The target was a bacterial single-stranded DNA-binding protein: MRGYSKVIIMGNLTRDPELKYLPSGTAVTSFTVAVSRNYVLQSGEQREETSFFSVIVWGKQAENCNQFLKKGSPVFVDGRLRQRSWEDKDGQRRSVVEIVGFTVQFLGGRPSPEQEFEEQEEIPLPEEELPF

The starting binder was a nanobody, numbered sequentially along its chain: QVQLQESGGGLVQPGGSLRLSCAASGLELALYDASWYRQAPGKERELVATTNAQTGSAQYADSVKGRFTISRDNAKNTVSLQMNSLKPEDTAVYYCNLYESTFVFKKEYWGQGTQVTVSS

Here is the predicted structure of the unmutated complex.
């Protein structure tokens, strides 16, 4: 059975995005989105919960994210989940779940003309070009 | 600037307990896998315990399973190691390690270490 995942988040970057170019020339950008929710305990006390989600994007979208986003920038991300697992040099098993961004909308400030509806020119996801 | 400050080391008798703490500044701990390593004189540094940033699951070296417990408090930006039933073989400098891997980058930070000595 072919699997499916869908993720939609909205929040703020925790730090500036980071960009790398693959050997193919394809841009790849990573950034982290803080997503907060507020709730009220039975005591009436208000609490805030903040979650952090790693996002990765490729191609033109990666270049745009790196150019126009910075720490604190509000974003909307529509994408899917991807898990990576590996063994590090000390023999420790490590894993991470990332959001692969299909569409990233910049919610703050004046958008560039290129940010609107950028999803119509998607570059295929690279299969295993990055060193790990 | 990122800084990791370990504390809680010291001299303890066999069978005793210590609690190590690692205070992180200049970063959001929630983004990092947290680990404790140790290095005894004349030996290579070895992994003691680790906890995954996303799942919270913990892994332990066989030599410390059942005796040590790693924990984290993301709100206080601290990582702890509760060490019970200490043995002379646990004598080492203990280091805090924070690690993050994104698809494109890896980030790793080390503390300066705290001495734990288990002796009569």
């Amino acid at each position: 059975m072919r699997g499916y995942s869908k993720v939609i988040i909205m929040g703020n970057l925790t730090r500036d995005p980071e960009l790398k170019y693959l050997p193919s020339g394809t841009a790849v950008t990573s950034f982290t989105v803080a997503v907060s929710r507020n709730y009220v305990l039975q005591s009436g006390e208000q609490r805030e919960e903040t979650s952090f989600f790693s996002v990765i994007v490729w191609g033109k979208q990666a270049e745009n994210c790196n150019q126009f986003l910075k720490k604190g920038s509000p974003v909307f991300v529509d994408g899917r989940l991807r898990q990576r697992s590996w063994e590090d040099k000390d023999g420790q098993r490590r894993s991470v779940v990332e959001i692969v961004g299909f569409t990233v909308q910049f919610l703050g400030g004046r958008p560039s003309p290129e940010q609107e509806f950028e999803e119509q020119e998607e570059i295929p996801l690279p299969e295993e070009e990055l060193p790990f | 600037q990122v800084q990791l400050q370990e504390s809680g080391g010291g001299l303890v008798q066999p069978g005793g307990s210590l609690r190590l703490s690692c205070a992180a500044s200049g970063l959001e701990l929630a983004l990092y896998d947290a680990s404790w390593y140790r290095q005894a004189p004349g030996k290579e540094r070895e992994l003691v315990a680790t906890t995954n940033a996303q799942t919270g699951s913990a892994q332990y070296a066989d030599s410390v399973k059942g005796r040590f417990t790693i924990s984290r408090d993301n709100a206080k930006n601290t990582v702890s190691l509760q060490m019970n039933s200490l043995k002379p073989e646990d004598t080492a400098v203990y280091y805090c390690n924070l690690y993050e891997s994104t698809f494109v980058f890896k980030k790793e930070y080390w503390g300066q270490g705290t001495q734990v000595t288990v002796s009569s």

The site lay mostly on the target's β-strands. It mixed nonpolar side chains (V28, F52, I56, W86) with basic (R15, R84, R94) and acidic ones (E18, D90). All structures and changes in binding described here came from computation, not experiment.

## Mutant 1

The first mutant combined Q54->V in CDR2 with E100->D in CDR3. The predicted outcome was a large loss of affinity, with no reliable pose. Binder Q54 had lain against target V96 and V97 and hydrogen-bonded to the V97 backbone, while binder E100 had formed a salt bridge with target R15. Valine cannot make that side-chain hydrogen bond and aspartate has less reach, so either could have been responsible.

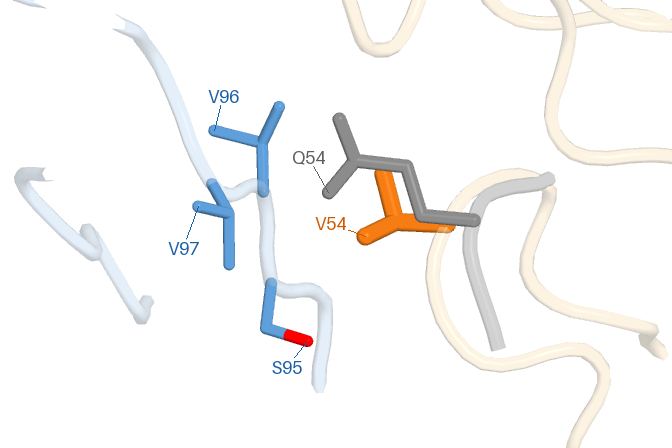
Q54->V laid onto the earlier pose near target S95, V96 and V97, with the old side chain gray, the new one orange and target residues blue. Dashes in these pictures mark polar contacts in a single prediction; the text goes by what most predictions agree on, which may be fewer bonds.

## Mutant 2

With S35->L in CDR1 and N97->D in CDR3, the nanobody was expected to bind far worse than the baseline, still the starting design. Binder S35 had only grazed target Q92 and R94, and binder N97 had no lasting target contact. No credible complex emerged, which those sparse contacts did not explain.

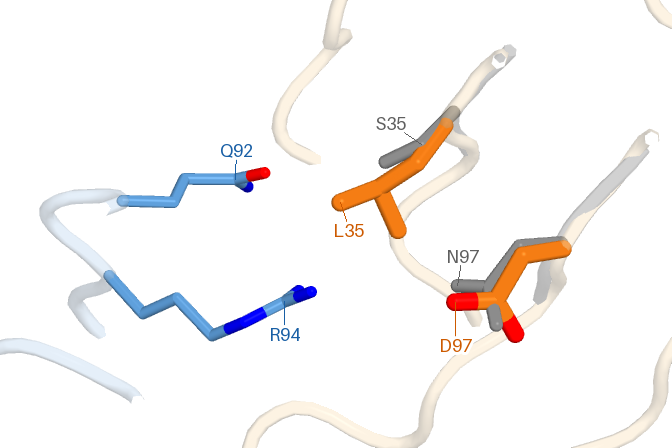
S35->L and N97->D laid onto the earlier pose near target Q92 and R94.

## Mutant 3

The CDR3 mutations E100->F and F105->G seemed to hurt predicted binding badly, leaving the pose uncertain. The first removed the charge that had paired with target R15, and the second removed the ring resting on target E18 and L19. Glycine may also have loosened the loop.

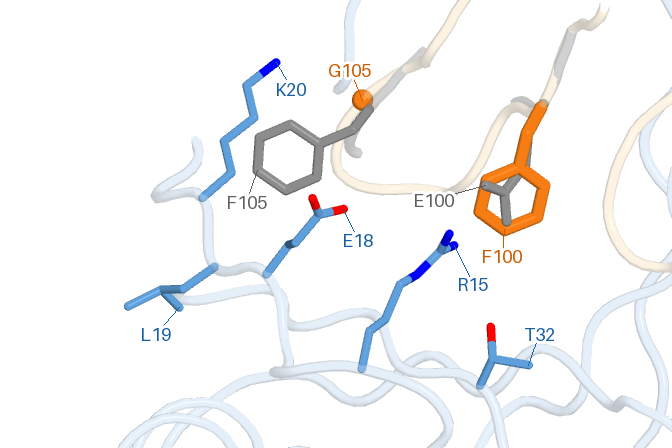
F105->G and E100->F laid onto the earlier pose near target R15, E18, L19 and K20.

## Mutant 4

With S35->H and S101->T installed, the model gave a far inferior binder that it could not place reliably. Binder S101, in CDR3, had touched target W86 and hydrogen-bonded through its backbone to target R84. Branching there, or added bulk at position 35, may have been hard to accommodate.

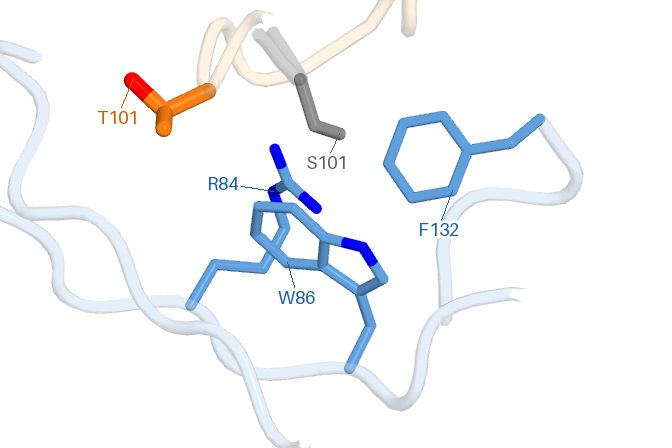
S101->T with target R84, W86 and F132.

## Mutant 5

E28->D in CDR1 and F105->Y rendered the nanobody much less potent in the prediction, again without a trustworthy pose. Binder E28 had merely brushed target F52. Tyrosine added a hydroxyl to the ring beside target E18 and L19, but the earlier contacts offered no clear cause for so large an effect.

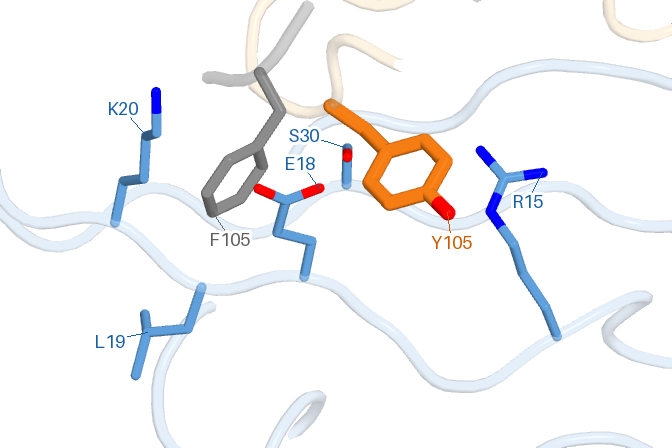
F105->Y with target R15, E18, L19, K20 and S30.

## Mutant 6

For N52->F in CDR2 with F105->L, the predicted outcome was a gain of affinity, and this mutant became the baseline. Binder position 52 traded a hydrogen bond to the target S95 backbone for packing against target Q92. Binder L105 kept the contact with target E18 but not L19. The new phenyl ring may have covered Q92 usefully, or leucine may have fitted CDR3 better.

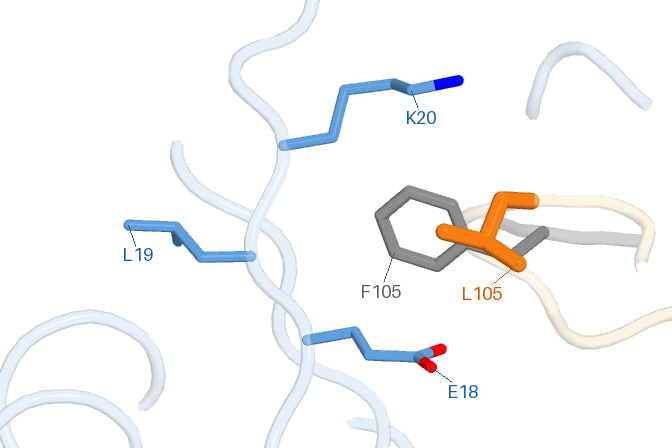
F105->L with target E18, L19 and K20.

## Mutant 7

When L31->I in CDR1 and K107->R in CDR3 were made, the nanobody was expected to bind better, and both were carried forward. Binder I31 packed against target T32 and F52, as leucine had. Binder R107 kept lysine's salt bridge to target E18 and now also lay against target R15. Flat guanidinium groups can stack despite their like charge, which may have helped. Binder F103 also gained contact with target K20.

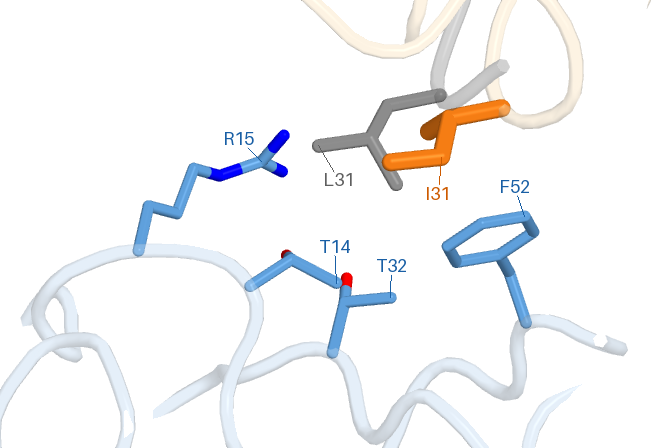
L31->I with target T14, R15, T32 and F52.

## Mutant 8

I31->E and Q54->Y appeared to damage predicted binding severely, and no dependable pose was found. Glutamate put a charge where isoleucine had met target T32 and F52. Tyrosine replaced the amide bonded to the target V97 backbone with a bulky ring. Both substitutions tried at position 54 thus accompanied large losses, though neither was tested alone.

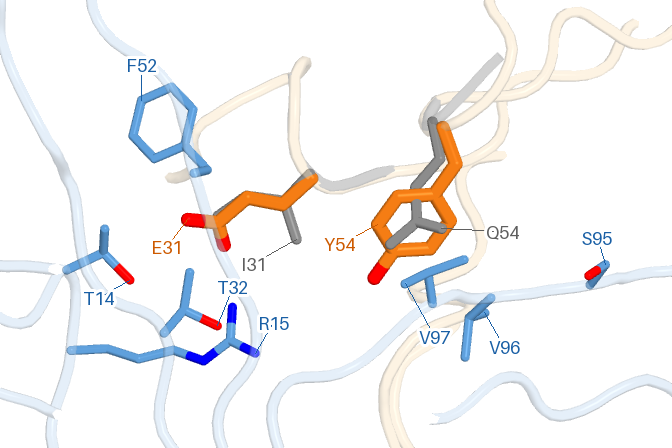
Q54->Y and I31->E laid onto the earlier pose near target T32, F52, V96 and V97.

## Mutant 9

With S101->D and F103->Y in CDR3, the nanobody was modelled as a superior binder and became the new baseline. Binder D101 retained serine's contacts and added a salt bridge to target R84, a plausible source of the gain. Binder Y103 kept its backbone hydrogen bond to target K20 and its packing on target V28, I56 and R84, though it no longer packed against K20 or P131. Binder T102 gained a hydrogen bond to target E18.

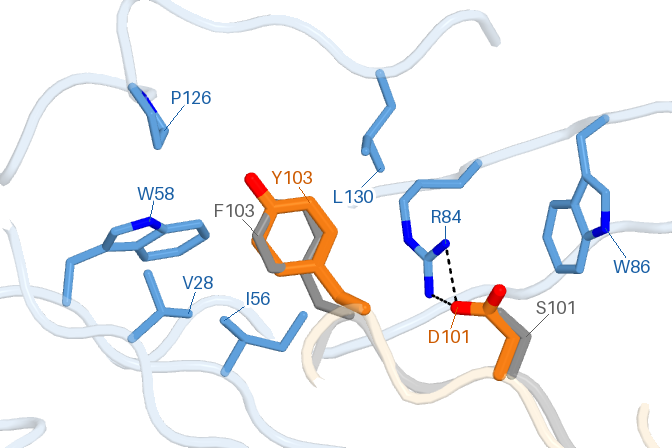
F103->Y and S101->D with target V28, I56, R84 and W86.

## Mutant 10

Y32->I in CDR1 and Y103->E made the binder less potent by prediction. Binder Y32 had hydrogen-bonded to target R15, whereas isoleucine held no lasting contact. Binder E103 formed salt bridges with target R82 and R84, but sat near the like-charged target E98 and lost the backbone bond to K20. The bond from binder T102 to target E18 also went. The new ion pairs apparently did not repay these losses.

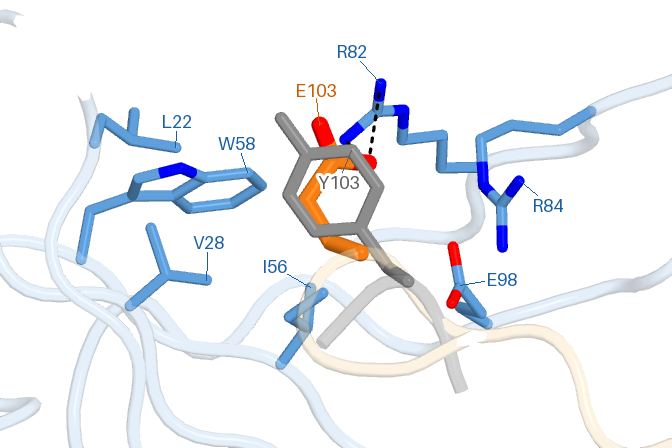
Y103->E with target V28, I56, W58, R82, R84 and E98.

## Mutant 11

Y32->K with V104->I in CDR3 gave a large predicted loss of affinity. Lysine exchanged the hydrogen bond to target R15 for a likely repulsion. Binder V104 had nestled among target E18, L19, K20, V28, T29 and S30, and isoleucine kept all but T29. However, binder D101 lost its backbone bond to target R84, and binder T102 its bonds to target E18 and S30, suggesting that the loop had shifted.

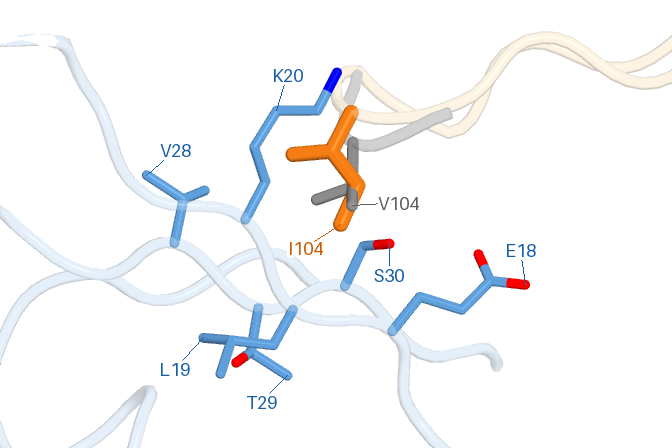
V104->I with target E18, L19, K20, V28, T29 and S30.

## Mutant 12

Given E28->D and Y103->R, the nanobody was expected to bind worse. Binder position 28 touched target F52 with either acid. Binder R103 paired with target E98 but left V28 and approached the positive R82 and R84. Both charges tried at 103 therefore met a like charge, suggesting that this mixed patch suited a neutral ring.

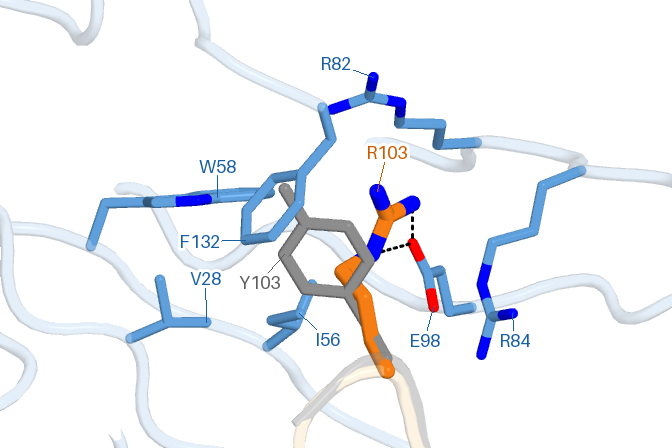
Y103->R with target V28, I56, R82, R84 and E98.

## Mutant 13

I31->R and T50->I in CDR2 seemed very harmful to modelled binding. Binder R31 left target T32 and F52. Binder T50 had packed against and hydrogen-bonded to target Q92, but isoleucine, lacking the hydroxyl, kept neither contact. CDR3 also lost hydrogen bonds to target E18 and K20, so the disturbance spread beyond the mutated positions.

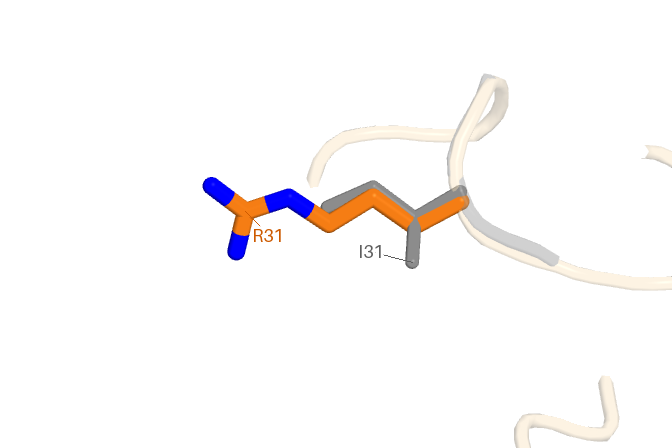
I31->R with the old binder laid onto the new pose and no target residue near enough to draw.

## Mutant 14

With T50->A and V104->A installed, the prediction was for a much inferior binder. Binder A50 scarcely reached target Q92, and binder A104 only grazed target K20, probably leaving valine's niche underfilled. Binder S35 and Y37 gained hydrogen bonds to target Q92, but binder E108 lost its salt bridge to target K89.

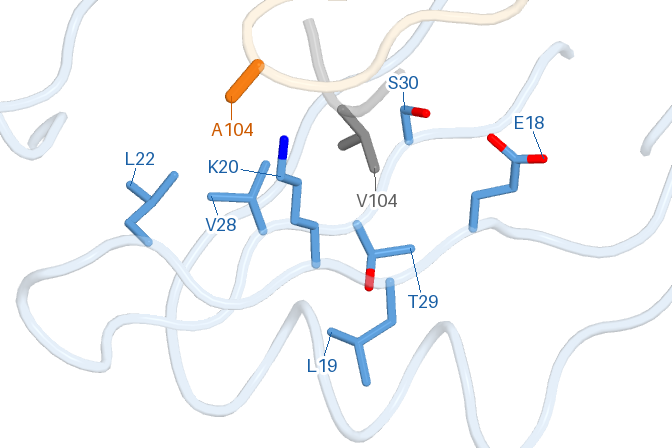
V104->A with target E18, L19, K20, V28, T29 and S30.

## Mutant 15

D33->Q in CDR1 and D101->E sharply reduced predicted potency. At binder position 33, a salt bridge to target R94 became a simple hydrogen bond. Binder E101 hydrogen-bonded to target W86 but lost both bonds to R84, so side-chain length seemed to matter as well as charge.

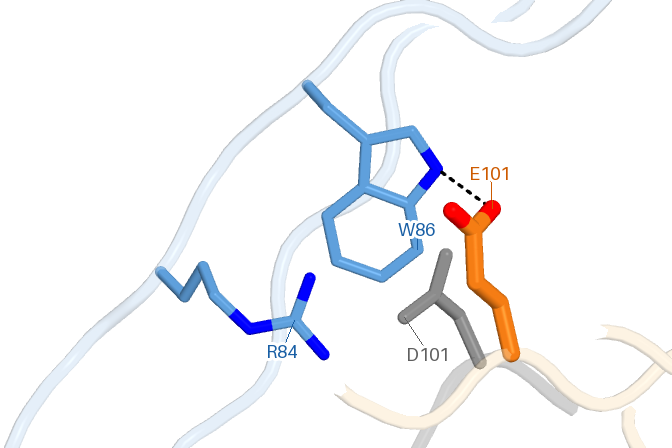
D101->E with target R84 and W86.

## The final design and its target

The best design was mutant 9, which carried L31->I, N52->F, S101->D, F103->Y, F105->L and K107->R: QVQLQESGGGLVQPGGSLRLSCAASGLELAIYDASWYRQAPGKERELVATTFAQTGSAQYADSVKGRFTISRDNAKNTVSLQMNSLKPEDTAVYYCNLYEDTYVLKREYWGQGTQVTVSS

It had a confidently modelled interface and was predicted to bind far better than the starting nanobody.

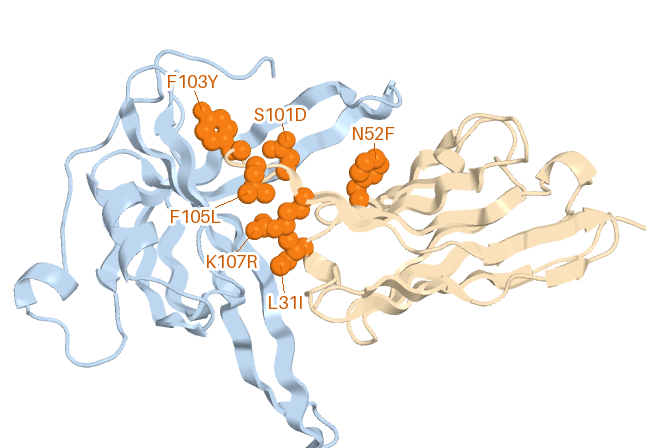
The final complex, with the target pale blue, the binder pale orange and side chains differing from the start as orange spheres.

Because mutations came in pairs, preferences at single positions remained inferences. In CDR3, which carried much of the interface, the predictions favored acidic E100 against target R15, the short acid D101 against target R84, and T102 bonded to target E18 and S30. They also favored a neutral aromatic at 103 over target V28 and I56, a snug valine at 104, and L105 and R107 beside target E18.

Elsewhere, they favored nonpolar I31 on target F52, Y32 bonded to target R15, acidic D33 against target R94, T50 and F52 at target Q92, and the Q54 amide at the target V97 backbone. They argued against charges at binder positions 31 and 103, a positive charge at 32, added bulk at 35, loss of the hydroxyl at 50, and resizing D101 or V104.